Substitutions in a nanobody designed against an endonuclease domain-containing protein

The target is an endonuclease domain-containing protein from Saprospirales.

Target sequence, possibly a single domain: MSYKTVLELARWMRTNPTPAEQIFWSKVRNKKFYGLKFYRQYIIEHSNILGSKSFFISDFYCHQGKTIIEIDGDIHHYQMEYDQLREERLIEMEYNILRFENDLVLNNWNAVESELKRKLLL

Starting nanobody, numbered sequentially along the chain: EVQLVESGGGQVETGGSLRLSCQASGSGYILQDSAWFRQRPGKEREFVATISQAGDKTTYGSSVKGRFTISRDNAKSTVYLQMNSLKPEDTAVYYCYALISRILSWGQGTQVTVSS

Structure prediction before any mutation:
């Protein structure tokens, strides 16, 4: 499958963020978080079998610490099998994964900021 | 392993209609943002339609706009492609492409054949 078609879908997804994703992005975009660059709907190729490529999409990504950031809502509580397989693969690819619940992002940015600083800046 | 499964393909005469369906294999999975692609004989896969998880935003490829409708029933965790006014040029393998738990997955495809 063409990487171009994945990019088009990811670009479309970026125009349709959840409220928690909007808040997170508003706080980190344009290097506002301690000069670090964040990406939205970051695409990770995880397999290529006979030209048939498969991808993960992360909510956010920061190159510092090769860190994926995920904003978990109710839907992600129902998809445990996929979450386990994806997480195992990402760990094998040496990504770090940082998860926040929607409610924390919506209601307590200071807690999110403190954890981001601790993981990304020491 | 979780897979997307398409159904509803088959043979139909020019001017006919078909409805394709897409679901994840297994229980409890919700399709997020989803799309249909197709691969016509001798061609690369091409975009057909997209739909948001909520179902409130859709886009279409120019060759199918006005004839095809993407829709979803989230209670059934199913995405549909209603194909009307079918033409021989619509003969292709149709693929579901959907986001499930931040994994973008392809279905195995369903053949649609439109005869003259």
């Amino acid at each position: 499958m063409s990487y171009k078609t994945v990019l088009e879908l990811a670009r479309w997804m970026r125009t349709n963020p959840t409220p928690a994703e909007q808040i997170f992005w508003s706080k980190v975009r344009n290097k506002k978080f301690y000069g670090l660059k964040f990406y939205r709907q970051y695409i990770i190729e995880h397999s290529n079998i006979l030209g048939s490529k498969s991808f993960f999409i992360s909510d956010f990504y920061c190159h510092q610490g090769k860190t994926i950031i995920e904003i978990d809502g109710d839907i992600h509580h129902y998809q445990m099998e996929y979450d386990q397989l994806r997480e195992e693969r990402l760990i094998e690819m040496e990504y770090n994964i940082l998860r926040f619940e929607n409610d924390l992002v919506l209601n307590n940015w200071n807690a999110v900021e403190s954890e981001l600083k601790r993981k990304l800046l020491l | 392993e979780v897979q997307l499964v398409e159904s509803g393909g088959g043979q139909v005469e020019t001017g006919g209609s078909l409805r394709l369906s897409c679901q994840a294999s297994g229980s409890g999975y919700i399709l997020q943002d989803s799309a249909w692609f197709r691969q016509r004989p001798g061609k690369e896969r091409e975009f057909v339609a997209t739909i948001s998880q909520a179902g409130d935003k859709t886009t279409y490829g120019s060759s199918v706009k006005g004839r095809f409708t993407i829709s979803r029933d989230n209670a059934k965790s199913t995405v549909y492609l209603q194909m009307n006014s079918l033409k021989p040029e619509d003969t292709a393998v149709y693929y579901c492409y959907a986001l499930i738990s931040r994994i973008l997955s392809w279905g195995q495809g369903t053949q649609v054949t439109v005869s003259s």

All structures and outcomes described here come from computation, and none has been measured.

The first step, Lys57Arg + Arg102Tyr, is predicted to diminish binding. In the starting nanobody, Lys57 in CDR2 hydrogen-bonds to target Asn16, while Arg102 in CDR3 forms salt bridges with target Asp59, Glu70 and Asp72. Neutral tyrosine cannot supply those bridges, a plausible cause of the loss, but the variant has no reliably modelled complex and neither substitution is isolated. The starting design remains the running best.

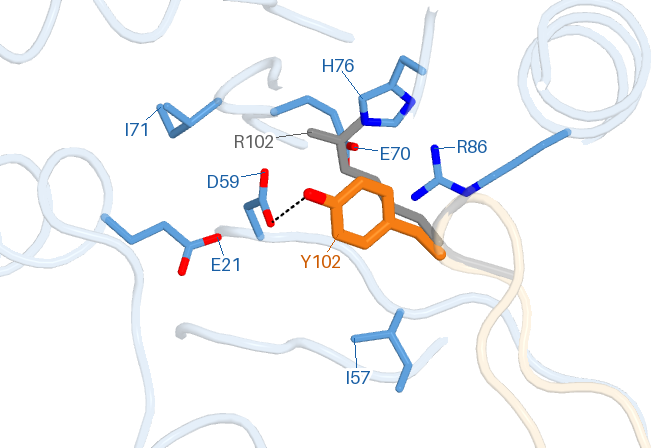
Arg102Tyr near target Asp59, Glu70 and Arg86, with the old side chain in gray, the new one in orange and target residues in blue. The close-ups each come from a single predicted structure, whose polar contacts are dashed; the description keeps to bonds found in a majority of the models.

Gln32Val + Ser52Phe is predicted to be tolerated, with little net change. Valine in CDR1 trades a marginal contact with target Ile75 for one with target Thr15, and phenylalanine extends the CDR2 contact from target Trp12 to its neighbour Met13. These gains may be offset as nanobody Phe37 and Leu104 part from target Thr5 and Ile57, respectively. The pair is not kept.

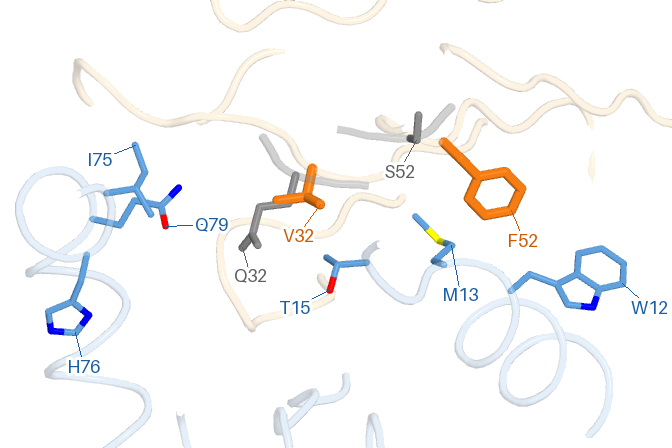
Gln32Val + Ser52Phe with target Trp12, Met13, Thr15 and Ile75.

With Ser52Arg + Ile100Leu, the nanobody is predicted to bind more weakly. The original serine rests against target Trp12 and the isoleucine against target Tyr82. The variant cannot be placed with confidence, so contacts do not explain the loss, and the starting design stands.

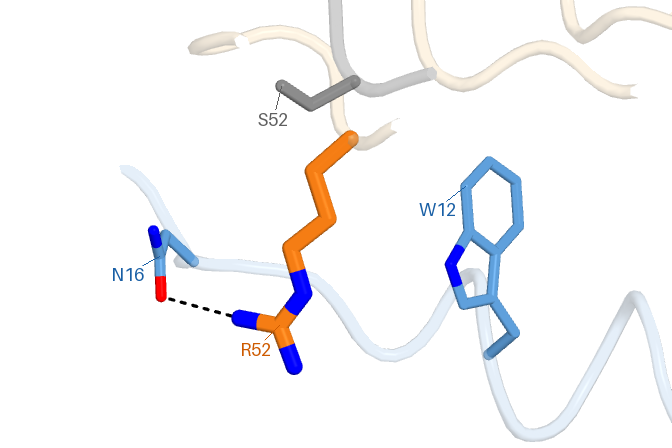
Ser52Arg beside target Trp12 and Asn16.

Asp33Asn + Thr50Val is predicted to boost binding greatly and becomes the running best. Valine settles against target Trp12, which threonine only grazes, while asparagine largely gives up the aspartate's contacts with target Trp12 and Met13. Nanobody Lys57 also reaches that tryptophan, and nanobody Leu99 meets target Leu9. Removing a charge and a hydroxyl probably suits this hydrophobic helix face, although the credit cannot be divided.

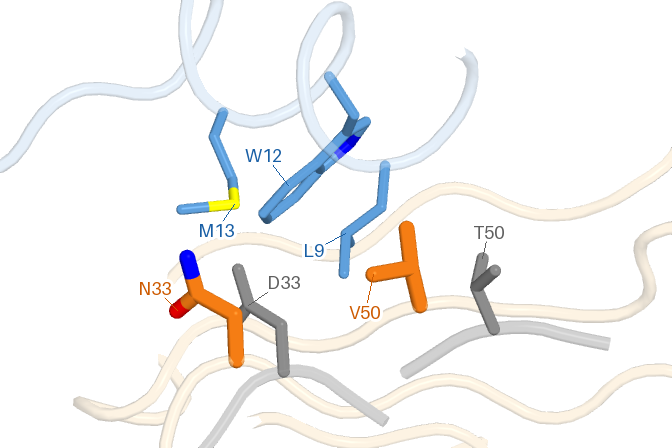
Asp33Asn + Thr50Val facing target Leu9, Trp12 and Met13.

On this background, Ile30Phe is predicted to be advantageous and is carried forward. This CDR1 position keeps its backbone hydrogen bond to target Gln79 but, in this model, loses contact with target Ile75. Nanobody Tyr97 and Leu104 gain contact with target Met1 while other contacts lapse, leaving no clear structural reason for the gain.

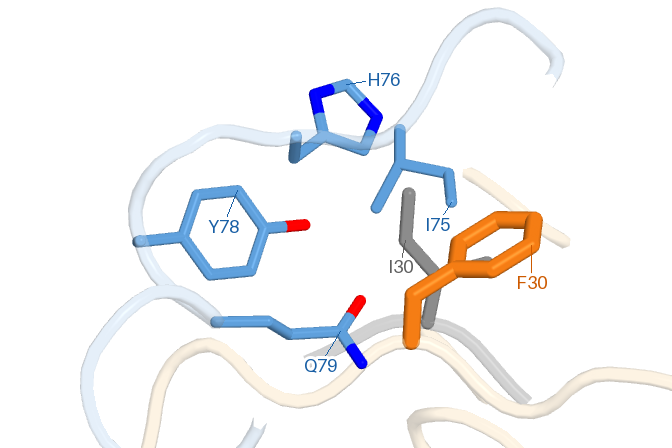
Ile30Phe near target Ile75, Tyr78 and Gln79.

The next step, Tyr97Ser, is predicted to leave binding about unchanged. The tyrosine lies against target Met1 and Thr5, whereas serine finds no lasting partner. Nanobody Trp106 picks up a contact with target Thr5, which may make the ring dispensable. The running best retains tyrosine.

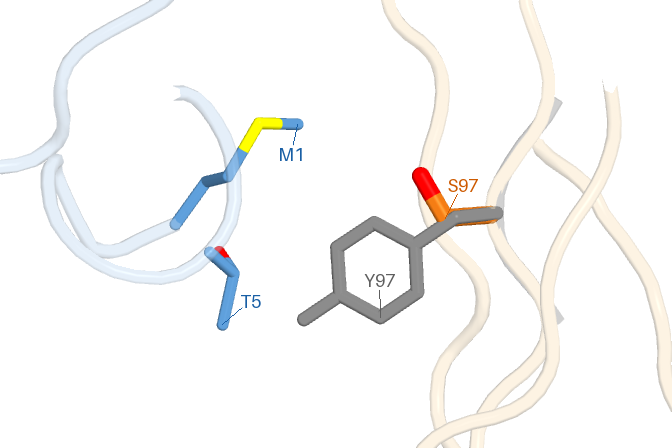
Tyr97Ser with target Met1 and Thr5.

A variant carrying Thr59Ser + Ile103Phe is predicted to bind more tightly and becomes the running best. Serine in CDR2 preserves the hydrogen bond to target Trp12 but loses threonine's packing there. Phenylalanine in CDR3 keeps isoleucine's contacts with target Phe56, Tyr82 and Arg86 and adds target His46 and Leu85. Better filling of this partly aromatic site is a likely explanation, though the serine may contribute.

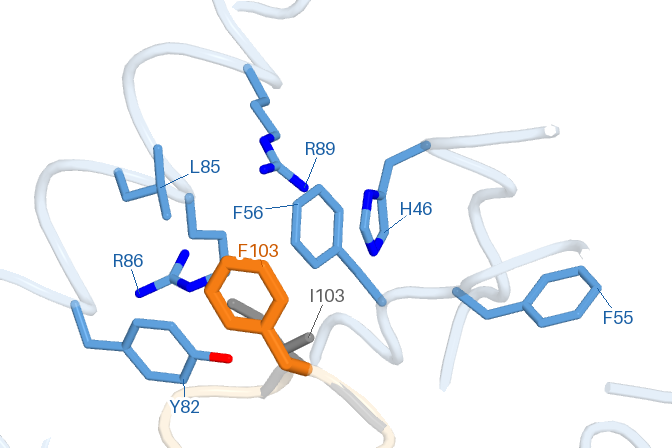
Ile103Phe among target His46, Phe56, Tyr82, Leu85 and Arg86.

Lys57Asp is predicted to be severely damaging and is discarded. The long lysine lies along target Trp12 and Asn16 and hydrogen-bonds to the backbone of target Pro17. Aspartate only brushes the tryptophan, and the whole nanobody shifts, losing backbone hydrogen bonds to target Gln79 and Tyr82. The position seems to depend on lysine's reach and its ability to donate a hydrogen bond.

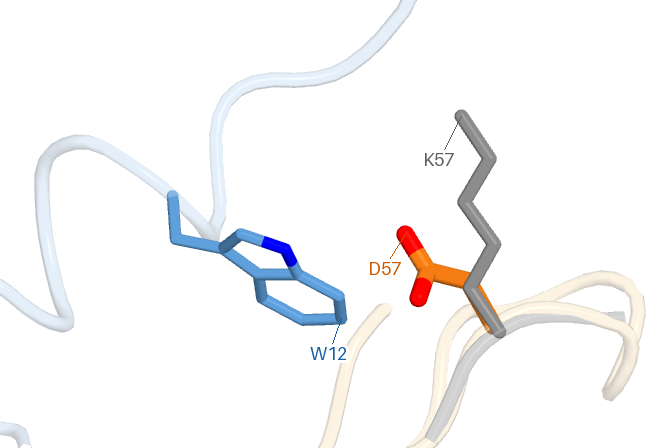
Lys57Asp beside target Trp12, with the old nanobody laid onto the new pose.

Tyr97Trp + Ile100Phe is predicted to diminish binding sharply. Tryptophan meets the same target residues as tyrosine, Met1 and Thr5, while phenylalanine keeps target Tyr82 and adds target Gln79. However, nanobody Val2 and Ser101 lose their hydrogen bonds to target Tyr82 and Gln79, respectively. One or both larger side chains may disturb the surrounding fit, and neither is kept.

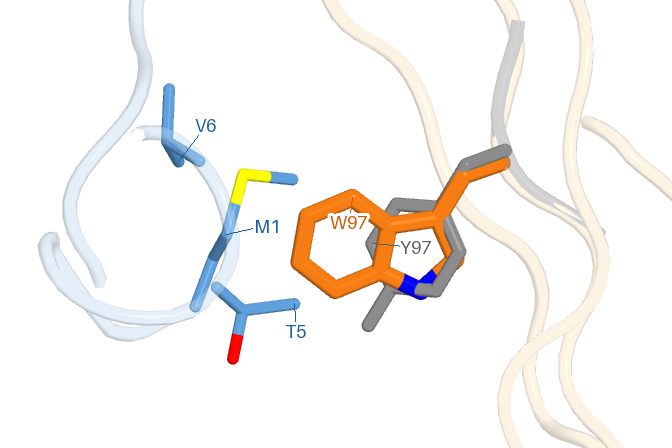
Tyr97Trp near target Met1, Thr5 and Val6.

The Thr58Leu + Arg102Leu variant is predicted to bind far more weakly and is set aside. Nanobody position 58 hardly reaches target Trp12 with either side chain. Nanobody Leu102 preserves the backbone pairing with target Ile57 and touches target Phe56 and Glu70, but the salt bridges disappear. Leaving the target's acidic cluster without a countercharge is the likelier cause.

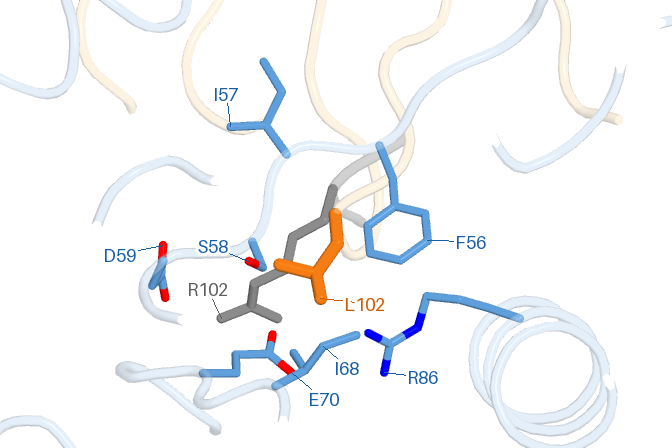
Arg102Leu with target Phe56, Ile57, Asp59 and Glu70.

Gly28His + Ser52Val is predicted to be highly damaging. Histidine in CDR1 loses glycine's faint contacts with target Tyr78 and Gln79. Valine stays against target Trp12 and adds target Asn16, while nanobody Lys57 loses its hold on target Trp12 and Pro17. The branched valine may displace the lysine, or CDR1 may need glycine's flexibility. The running best is unchanged.

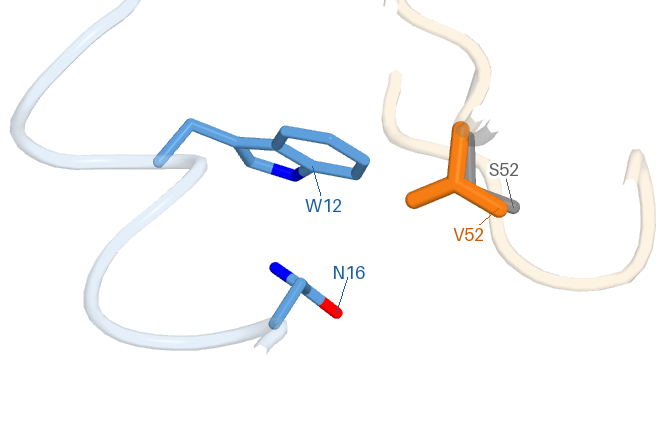
Ser52Val beside target Trp12 and Asn16.

Phe103Lys, made alone, is predicted to diminish binding greatly and is not retained. Lysine still touches target Phe56 and Tyr82 but loses the ring's contacts with target His46, Leu85 and Arg86. A slender, flexible chain probably fills this site poorly, and its positive charge may be unwelcome near target Arg86.

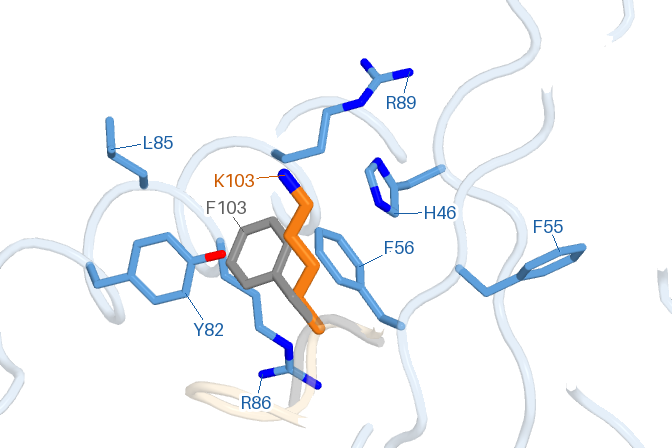
Phe103Lys among target His46, Phe56, Tyr82, Leu85 and Arg86.

With Leu99Asn, the nanobody is predicted to bind much more weakly, so leucine stays. This CDR3 residue spans target Met13 and Ile57, linking a helix and a strand through nonpolar contacts. A polar amide would presumably suit that setting badly, although the variant yields no dependable structure to confirm it.

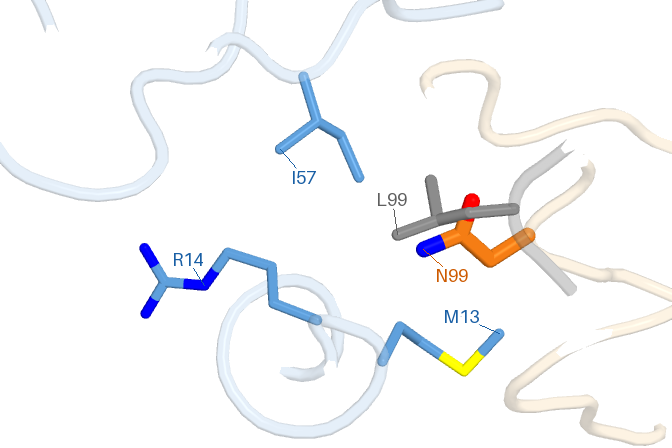
Leu99Asn near target Met13, Arg14 and Ile57.

Ser59Ala + Arg102Asp is predicted to be very damaging and is dropped. No trustworthy placement emerges, so the explanation rests on chemistry. Alanine lacks the hydroxyl that bonds to target Trp12, and aspartate would present a negative charge to target Asp59, Glu70 and Asp72, probably turning arginine's attraction into repulsion.

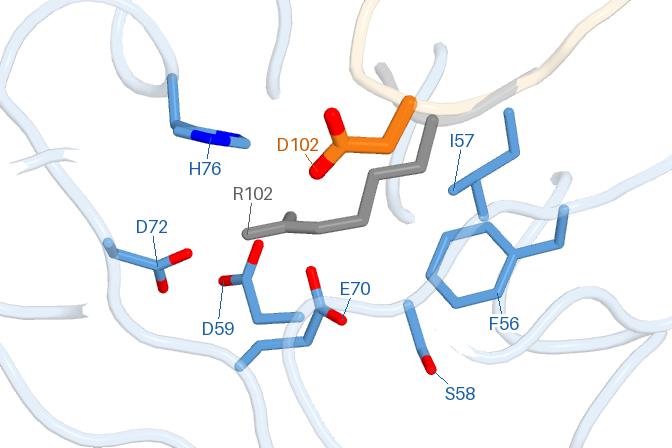
Arg102Asp with target Asp59, Glu70 and Asp72.

The following step, Ser52Asp + Ser59Ala, is predicted to diminish binding steeply. Both new residues touch target Trp12, but the hydrogen bond from nanobody Ser59 is gone, and a carboxylate now adjoins the largely nonpolar ring. Either change could be responsible, and both serines remain in the running best.

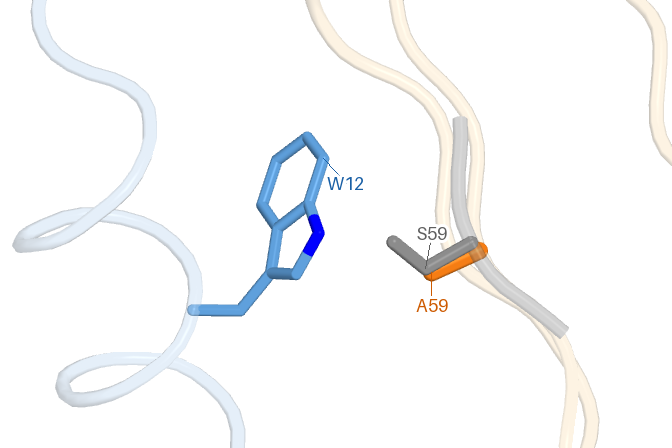
Ser59Ala beside target Trp12.

A nanobody bearing Arg102Ser + Phe103Ile is predicted to bind far more weakly and is not adopted. Serine keeps the backbone pairing with target Ile57 and hydrogen-bonds to target Glu70, but forms no salt bridges. The return to isoleucine surrenders target His46 and Leu85. Lost charge pairing and reduced packing may both contribute.

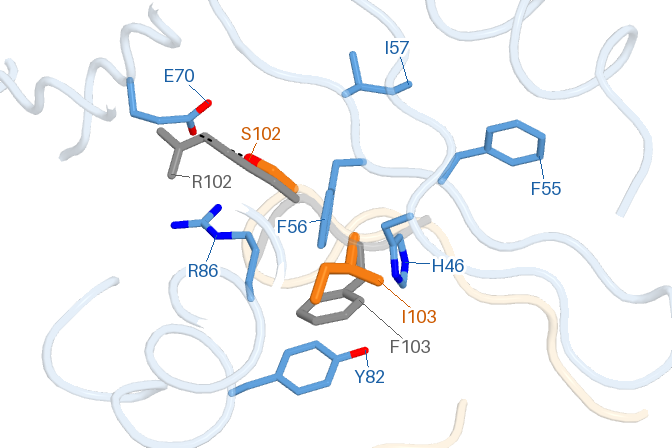
Arg102Ser + Phe103Ile with target His46, Phe56, Ile57, Glu70 and Tyr82.

Val50Arg is predicted to be strongly damaging, and valine is kept. Arginine still contacts target Trp12, but the nanobody moves: its Phe37 leaves target Thr5 and Glu8, and its Phe30 loses the backbone hydrogen bond to target Gln79. A long, charged side chain apparently cannot replace compact valine without disturbing the wider interface.

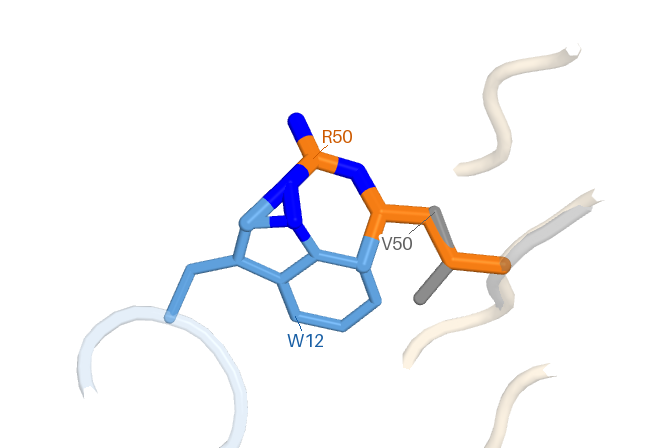
Val50Arg beside target Trp12, with the old nanobody laid onto the new pose.

The best design overall carries Ile30Phe + Asp33Asn + Thr50Val + Thr59Ser + Ile103Phe. It is predicted to bind far more tightly than the starting nanobody, and its interface is modelled with confidence.

Final sequence: EVQLVESGGGQVETGGSLRLSCQASGSGYFLQNSAWFRQRPGKEREFVAVISQAGDKTSYGSSVKGRFTISRDNAKSTVYLQMNSLKPEDTAVYYCYALISRFLSWGQGTQVTVSS

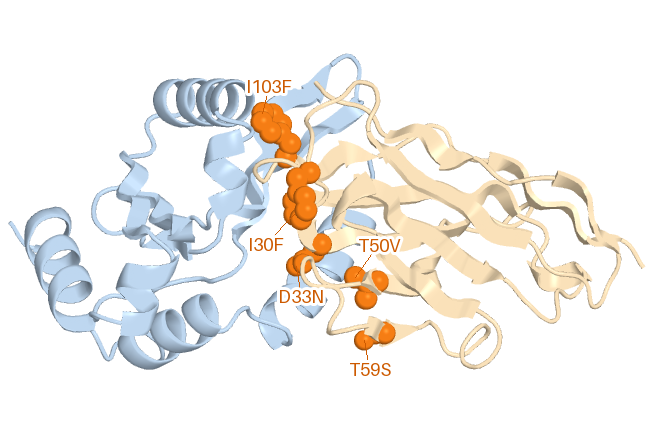
The final complex, with the target in pale blue, the nanobody in pale orange and the side chains that differ from the start as orange spheres.

Against this target, the predictions favor a CDR3 that pairs its backbone with the strand at target Phe55 and Ile57 and presents Arg102 to target Asp59, Glu70 and Asp72. Every replacement of that arginine fares worse, although each comes with a second substitution. Around it, the nanobody is best served by an aromatic Phe103 among target Phe56, Tyr82 and Leu85, and a hydrophobic Leu99 between target Met13 and Ile57. Around target Trp12, the favored nanobody residues are a compact, nonpolar Val50, introduced together with neutral Asn33, a long Lys57 and a hydrogen-bonding Ser59. In CDR1, phenylalanine is preferred to isoleucine at position 30.

The predictions allow some latitude at nanobody position 97, which accepts serine, and position 52, which accepts phenylalanine alongside Gln32Val. They disfavor arginine at nanobody position 50, aspartate at 57, asparagine at 99, lysine at 103 and simultaneous enlargement of 97 and 100. Broadly, they favor keeping a positive charge at the target's acidic cluster while avoiding new charges against its hydrophobic surfaces.